The target is a thiol-disulfide isomerase of the thioredoxin family, proteins that exchange disulfide bonds through a pair of cysteines. The site of interest spans the loops around that pair and parts of neighbouring helices and a strand.

Target sequence: MKKLIKFYSNNCSPCKAMAPVVEDVLKDTDIKLEEIAIDSEDGLKKASELGIRAVPTFIFTVDGLAKGIKSGVMTRDELSKFVGL

Starting binder, a nanobody: EVQLVESGGGLVQPGGSLRLSCAASRFSISNFTMYWVRQAPGKGLEWVSEIKQDGSTTKYPDSVKGRFTISRDNAKNTLYLQMNSLRPEDTAVYYCAALQVYPGSPYVNYLVYYRGQGTLVTVSS

The predicted pose of the binder on its target:
Amino acid sequence: MKKLIKFYSNNCSPCKAMAPVVEDVLKDTDIKLEEIAIDSEDGLKKASELGIRAVPTFIFTVDGLAKGIKSGVMTRDELSKFVGL
Amino acid sequence: EVQLVESGGGLVQPGGSLRLSCAASRFSISNFTMYWVRQAPGKGLEWVSEIKQDGSTTKYPDSVKGRFTISRDNAKNTLYLQMNSLRPEDTAVYYCAALQVYPGSPYVNYLVYYRGQGTLVTVSS
């Protein structure tokens, strides 16, 4: 199973800017999107355990194995390459 | 250097109460969402409480809801956890934590996260 994990905050303009880009890149794919808000108790814990210090931060996994991690916004082409498209 | 120092832990019997304190130095907690987290022996970290900057919003998991109360005194730069009706399963090291998200650039925002060294609470007959 292919998964894109997005760590974000609700008060994060760069995070909001990525939403339409993520939707467009993933719309015809088998890649599952998981969004984790770091301003929740569970999201903060996960971010802390992974050493995440910036948002948005993306992790791409295949069958539970991390293939990449990137912080900050990406263009459509960058995100497509990040998720192997 | 930035510090969060927890205190007030100790040994207490089931059904008892304790009040934990967390004193912050070299930064103001008024700009931070504050948390209590705990780690029981042989277990991972568990969130037990969250309080927003102005004290207006508090959150608790079902495991402690109704028994624990988080509060903050921004003027004293101190966070508190009142723990009532303590149970053996509340035995853990309790940590105070602070989070803020700063605008960084058009491309990324940054997190500032601090956590203290913890205070041990033991609930045992």
């Amino acid at each position: 199973m292919k998964k894109l994990i997005k760590f974000y905050s609700n008060n994060c303009s760069p995070c909001k800017a990525m939403a339409p880009v993520v939707e467009d890149v993933l719309k015809d794919t088998d890649i599952k999107l998981e969004e984790i808000a770091i301003d929740s108790e569970d999201g903060l814990k996960k971010a802390s355990e992974l050493g995440i210090r910036a948002v948005p931060t993306f992790i791409f996994t295949v069958d539970g194995l991390a293939k990449g991690i990137k912080s900050g916004v990406m263009t459509r082409d960058e995100l497509s390459k990040f998720v192997g498209l | 250097e930035v510090q969060l120092v927890e205190s007030g832990g100790g040994l207490v019997q089931p059904g008892g109460s304790l009040r934990l304190s967390c004193a912050a130095s070299r930064f103001s907690i008024s700009n931070f969402t504050m948390y209590w987290v705990r780690q029981a022996p042989g277990k991972g970290l568990e969130w037990v409480s969250e309080i927003k900057q102005d004290g207006s919003t508090t959150k608790y998991p079902d495991s402690v809801k109704g028994r624990f109360t988080i509060s903050r005194d921004n003027a004293k730069n101190t966070l508190y956890l009142q723990m009532n009706s303590l149970r053996p399963e509340d035995t853990a090291v309790y940590y105070c934590a602070a989070l803020q998200v700063y605008p960084g650039s058009p491309y990324v925002n940054y997190l500032v996260y601090y956590r203290g060294q913890g205070t041990l609470v033991t609930v045992s007959s």

Residues are numbered sequentially along each chain, not by an antibody scheme. Every change is made in the binder, starting from the running best. All structures and binding outcomes here are computed, and none is measured.

## Design 1: Y107V

Does Y107V strengthen the nanobody's predicted binding to the target?

Prediction: No, binding stays about the same. Position 107 lies in CDR3, the binder's third variable loop. The nanobody has no reliable placement with either tyrosine or the smaller valine, and the starting design remains the running best.

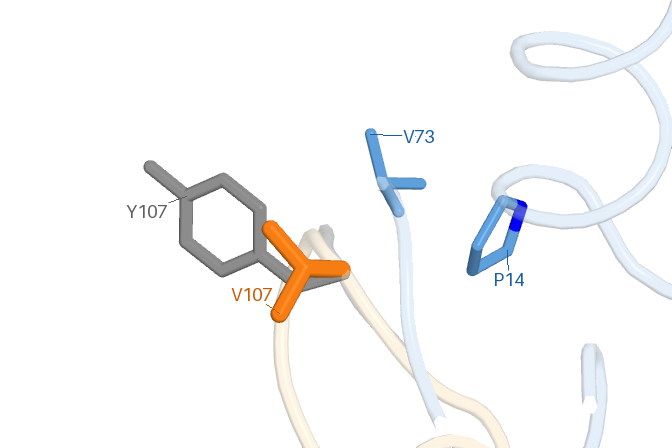
Y107V near target Pro14 and Val73, with the old side chain gray, the new one orange and the target's residues blue. Each close-up shows one of several predicted models, with close polar atoms joined by dashes; the description keeps to bonds found in a majority of the models.

## Design 2: Y110D

Does Y110D bring about stronger modelled binding than the running best?

Prediction: No, binding weakens. An aromatic ring in CDR3 gives way to a short acid. Neither version docks convincingly, so contacts cannot explain the loss.

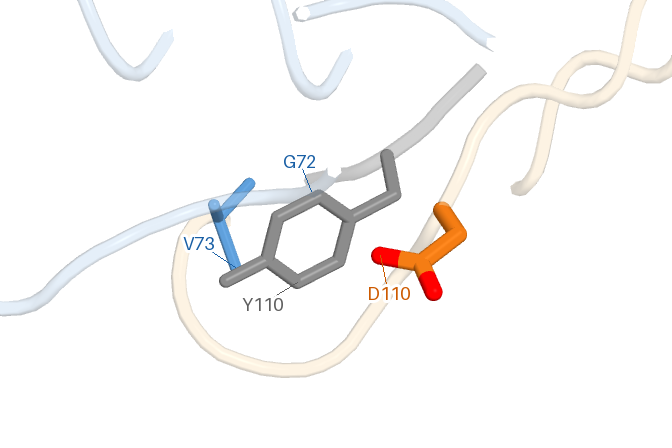
Y110D near target Gly72 and Val73, with the old binder laid onto the new pose.

## Design 3: Y113L

Gain, loss or no change from Y113L?

Prediction: Loss. Leucine keeps this CDR3 position hydrophobic but gives up the ring and hydroxyl. With the binder's placement still uncertain, we cannot tell which matters.

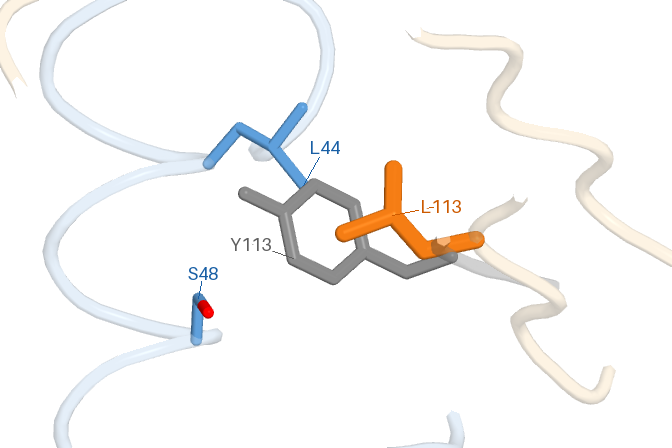
Y113L beside target Leu44 and Ser48.

## Design 4: L111E

Compare the L111E variant with the running best: which is expected to bind more tightly?

Prediction: The running best. Glutamate is costlier to bury than leucine, which may count against it at this CDR3 position, though neither model offers dependable contacts to check.

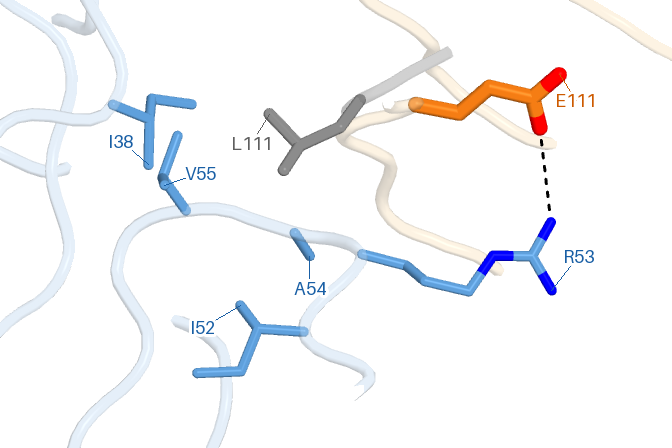
L111E among target Ile38 and Ile52 through Val55.

## Design 5: N109Y

What does N109Y do to the computed strength of the complex?

Prediction: Strengthens it. The previously unsettled binder now takes a definite position. Its Tyr109, in CDR3, rests against target Cys12 and Pro14 and makes a backbone hydrogen bond with the backbone of target Val55. Aromatic rings pair well with proline, so the ring plausibly anchors the loop where the backbones can meet. N109Y is carried forward.

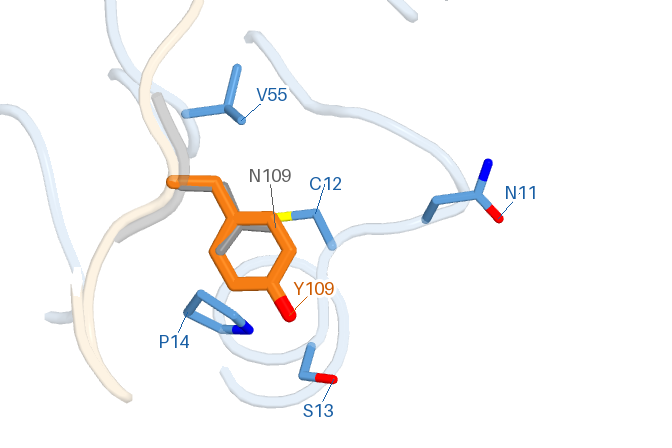
N109Y beside target Asn11 through Pro14 and Val55.

## Design 6: Y110E

Is Y110E expected to strengthen binding?

Prediction: No, binding is about level. Binder Tyr110 lies against target Ala54, whereas glutamate only grazes target Arg53 and Ala54, with no salt bridge evident. Binder Val101 picks up contact with target Ser9, but the change is not kept.

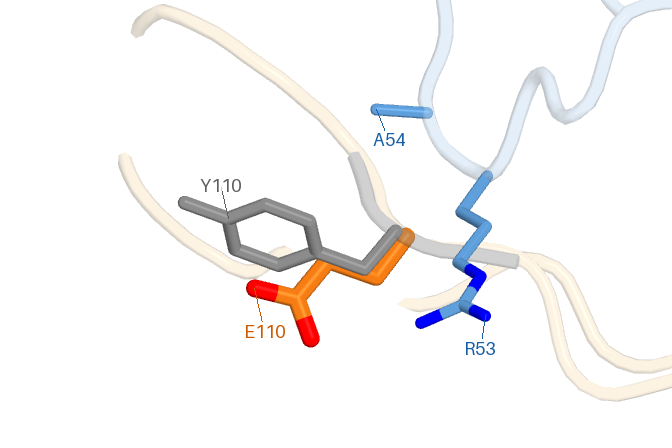
Y110E beside target Arg53 and Ala54.

## Design 7: L111V

Does L111V give stronger predicted binding than the running best?

Prediction: Yes, stronger binding results. Both leucine and valine nestle among target Ile38, Arg53, Ala54 and Val55, with a hydrogen bond between their backbone and that of Arg53. Elsewhere, binder Val101 gains contact with target Ser9 and binder Tyr109 hydrogen-bonds to target Ser13, while binder Tyr110 eases off target Ala54.

Valine branches at its beta carbon and favors an extended backbone, which may suit this pairing of chains. L111V joins the running best.

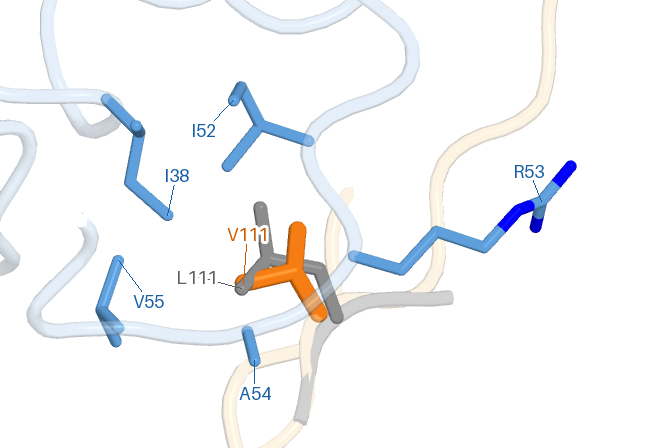
L111V among target Ile38 and Ile52 through Val55.

## Design 8: V101S, Y110M, V111Y, Y113S

Gain, loss or no change from V101S, Y110M, V111Y and Y113S together?

Prediction: A large loss. The binder no longer finds a clear position. Three of these CDR3 changes disturb packing: Val101 against target Ser9 and Ile38, Val111 in its niche, and Tyr113 against target Leu44 and Ser48. The serines remove nonpolar surface and tyrosine may crowd the niche, but no single change can be blamed.

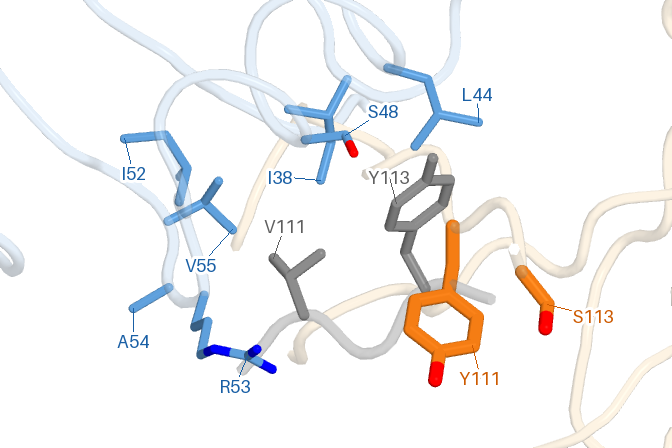
V111Y and Y113S laid onto the earlier pose, near target Ile38, Leu44, Ser48 and Ile52 through Val55.

## Design 9: Y35L

Which is modelled to bind more tightly, the Y35L variant or the running best?

Prediction: The running best. Binder Tyr35, in CDR1, only brushes target Asp39 and Leu44, while leucine sits against Leu44. The firmer contact does not explain the poorer result.

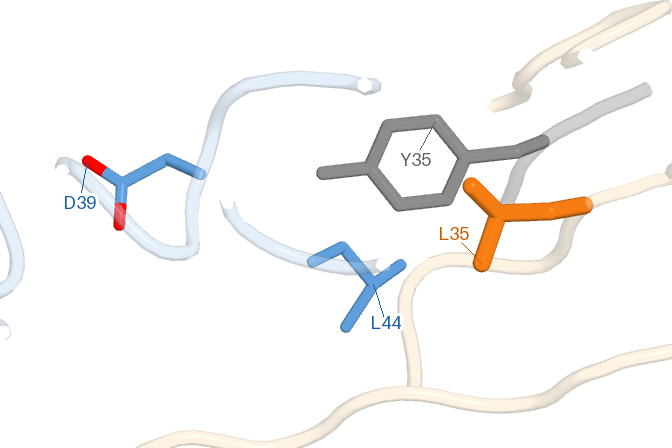
Y35L beside target Asp39 and Leu44.

## Design 10: V101R

What does V101R do to the predicted strength of the complex?

Prediction: Weakens it greatly. Binder Val101 fits against target Ser9 and Ile38, and with arginine no reliable arrangement emerges. A long, charged side chain probably cannot fit this partly nonpolar spot.

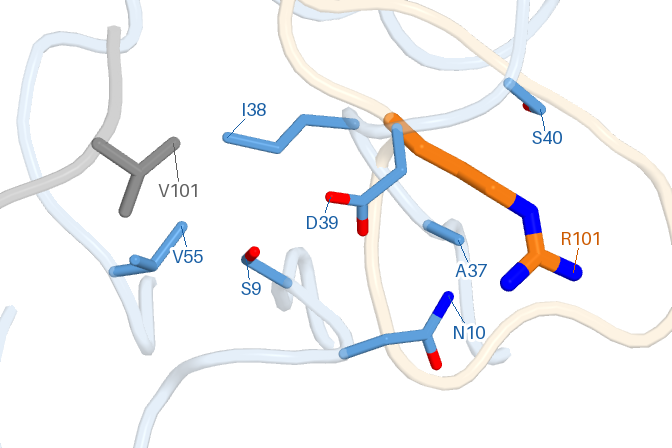
V101R laid onto the earlier pose, near target Ser9, Ile38, Asp39 and Val55.

## Design 11: Y35F, E50V, V101I, Y113N

Do Y35F, E50V, V101I and Y113N together strengthen computed binding?

Prediction: No, binding gets far weaker. Beforehand, binder Tyr35 and Glu50, the latter in CDR2, only skim the target near its Asp39, while binder Val101 and Tyr113 make solid contact. Afterwards, the docking is uncertain. Losing the ring against target Leu44 is one plausible cause, but it is not isolated.

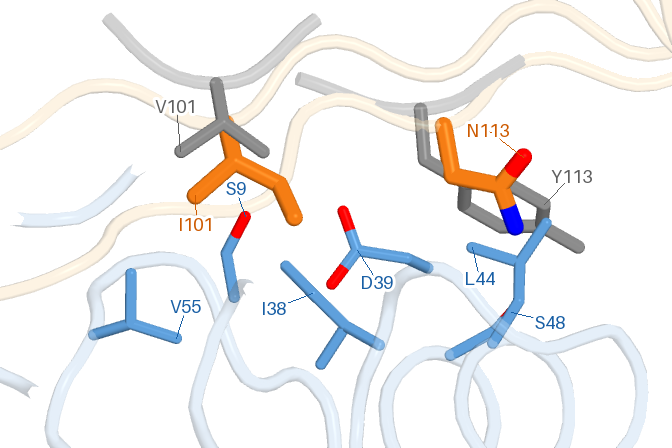
Y113N and V101I laid onto the earlier pose, near target Ser9, Ile38, Leu44 and Ser48.

## Design 12: Y113R

Does Y113R bring about stronger modelled binding than the running best?

Prediction: No, binding weakens sharply. Binder Tyr113 covers target Leu44 and Ser48, whereas the arginine variant has no settled position. This helix surface seems to prefer an aromatic ring, consistent with leucine's earlier loss here.

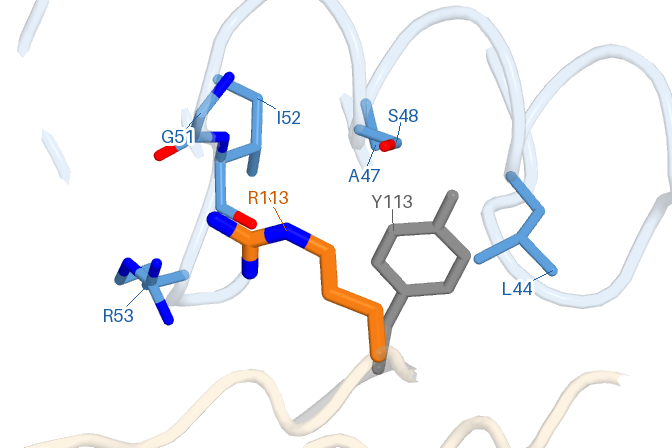
Y113R laid onto the earlier pose, near target Leu44, Ser48 and Arg53.

## Design 13: S30R, Y35L, Y110E, V111I

Gain, loss or no change from S30R, Y35L, Y110E and V111I together?

Prediction: A large gain. Binder Ile111 keeps valine's contacts and backbone bond, and its extra carbon extends the packing to target Ile52. Trp47, in the binder's framework, gains contact with target Asp39 and Ser40. Binder Tyr109 gives up contact with target Asn11 and its hydrogen bond to target Ser13.

The binder's CDR1 residues Arg30 and Leu35 make no lasting contact, and its Glu110 stays at the fringe. Earlier, Y35L alone loses ground and Y110E alone is neutral. A better fit at 111 is therefore plausible, but the credit belongs to the set, and all four are carried forward.

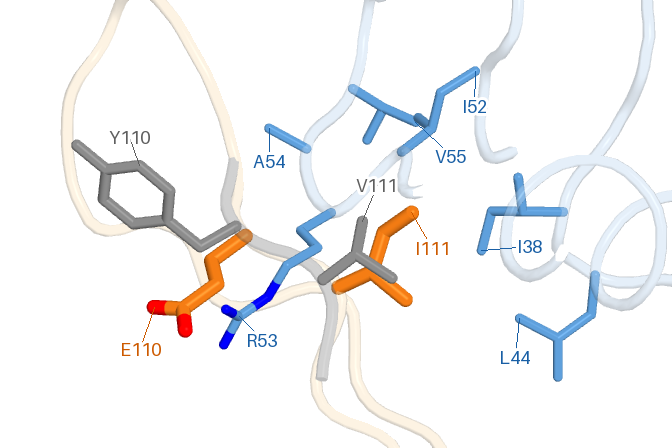
V111I and Y110E near target Ile38, Leu44 and Ile52 through Val55.

## Design 14: I111S

Compare the I111S variant with the running best: which is predicted to bind more tightly?

Prediction: The running best, by far. Binder Ile111 touches target Ile38 and Ile52 through Val55. Small, polar serine probably leaves that largely hydrophobic niche unfilled, and the binder loses its defined placement.

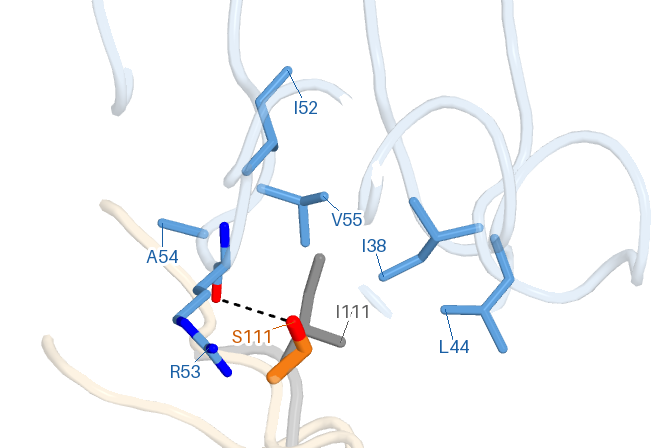
I111S among target Ile38, Leu44 and Ile52 through Val55.

## Design 15: T33W, E110Y, I111P, V112T

What do T33W, E110Y, I111P and V112T do to the modelled complex?

Prediction: They weaken it severely. Binder Thr33, in CDR1, and Val112, in CDR3, have no steady contacts to lose, and Glu110 has only faint ones. Proline at 111, however, removes isoleucine's side chain and the backbone NH, which could disrupt pairing with target Arg53. The variant does not dock convincingly, and any of the four may contribute.

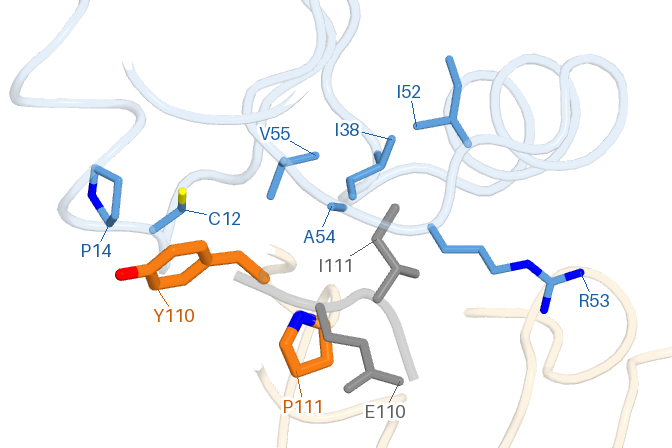
I111P and E110Y near target Cys12, Pro14, Ile38 and Ile52 through Val55.

## Design 16: I111F

Does I111F strengthen predicted binding?

Prediction: No, binding gets much weaker. Phenylalanine keeps isoleucine's partners and backbone bond and also reaches target Leu44 and Ala47, while binder Tyr109 regains target Asn11. Yet binder Trp47 loses target Asp39 and Ser40, and binder Val101 loses target Ser9. The bulky ring may gain its local contacts by displacing other parts of the interface.

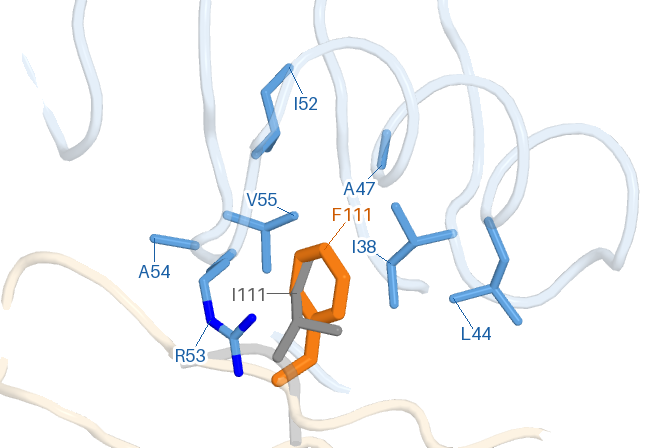
I111F among target Ile38, Leu44, Ala47 and Ile52 through Val55.

## Design 17: I111L

Does I111L yield stronger computed binding than the running best?

Prediction: No, binding falls off steeply. Isoleucine's fit against target Ile38 and Ile52 through Val55 gives way to an uncertain placement. Leucine has the same atoms but branches one carbon farther out, so shape appears decisive, in line with valine's earlier advantage over leucine.

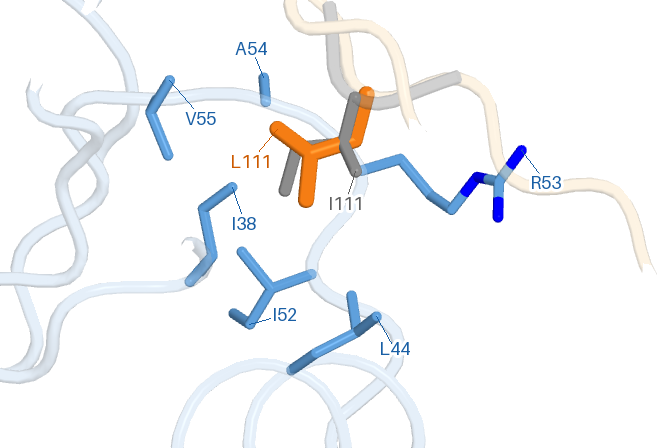
I111L among target Ile38, Leu44 and Ile52 through Val55.

## Design 18: Y109W

Gain, loss or no change from Y109W?

Prediction: Loss. Tryptophan retains tyrosine's contacts with target Cys12 and Pro14 and the backbone bond to target Val55, and adds target Asn11 and Ser13. These contacts do not explain the loss, though the larger ring may fit less comfortably.

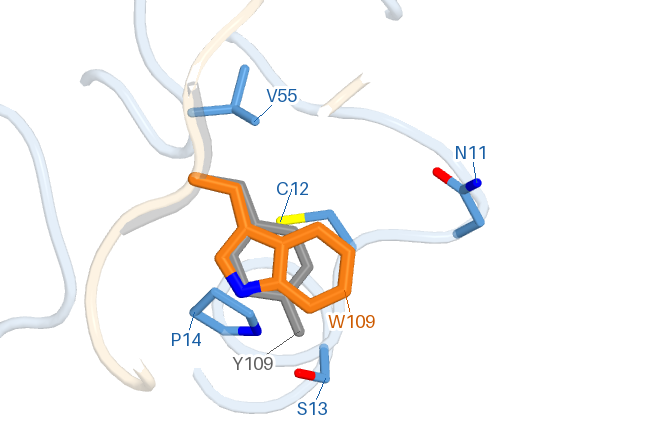
Y109W beside target Asn11 through Pro14 and Val55.

## What the predictions favor

Design 13 is the overall best, differing from the start by S30R, Y35L, N109Y, Y110E and L111I. It is predicted to bind far better than the start, although its modelled interface is only moderately certain.

Final sequence: EVQLVESGGGLVQPGGSLRLSCAASRFSIRNFTMLWVRQAPGKGLEWVSEIKQDGSTTKYPDSVKGRFTISRDNAKNTLYLQMNSLRPEDTAVYYCAALQVYPGSPYVYEIVYYRGQGTLVTVSS

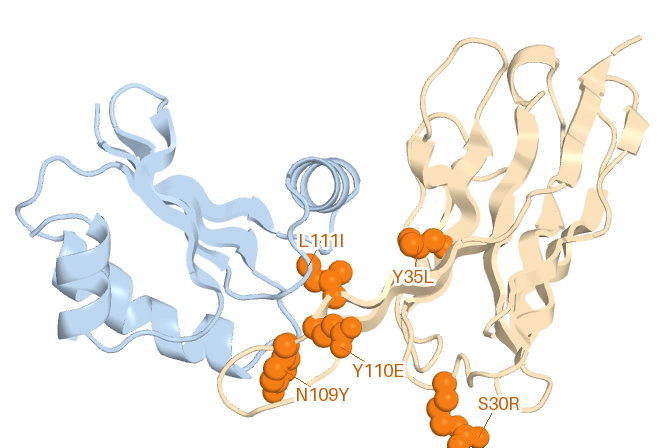
The final complex, with the target pale blue, the binder pale orange and side chains that differ from the start as orange spheres.

The predictions favor a CDR3 whose backbone pairs with the target's: binder Tyr107 with target Val73, binder Tyr109 with target Val55, and binder Ile111 with target Arg53. At binder position 111 they favor a beta-branched hydrophobic side chain, isoleucine in the best design. They prefer tyrosine at 109, against target Cys12 and Pro14, tyrosine at 113, against target Leu44, and compact valine at 101, beside target Ser9. Binder Trp47, Leu99 and Val108 add packing, though no design varies them.

The changes to avoid, by these predictions, are polar side chains, phenylalanine or leucine at 111, arginine at 101, arginine or leucine at 113, and tryptophan at 109. Position 110 accepts tyrosine or glutamate, while aspartate fares worse in the starting binder. Throughout, the models appear to reward a side chain that fits over one that merely touches more of the target.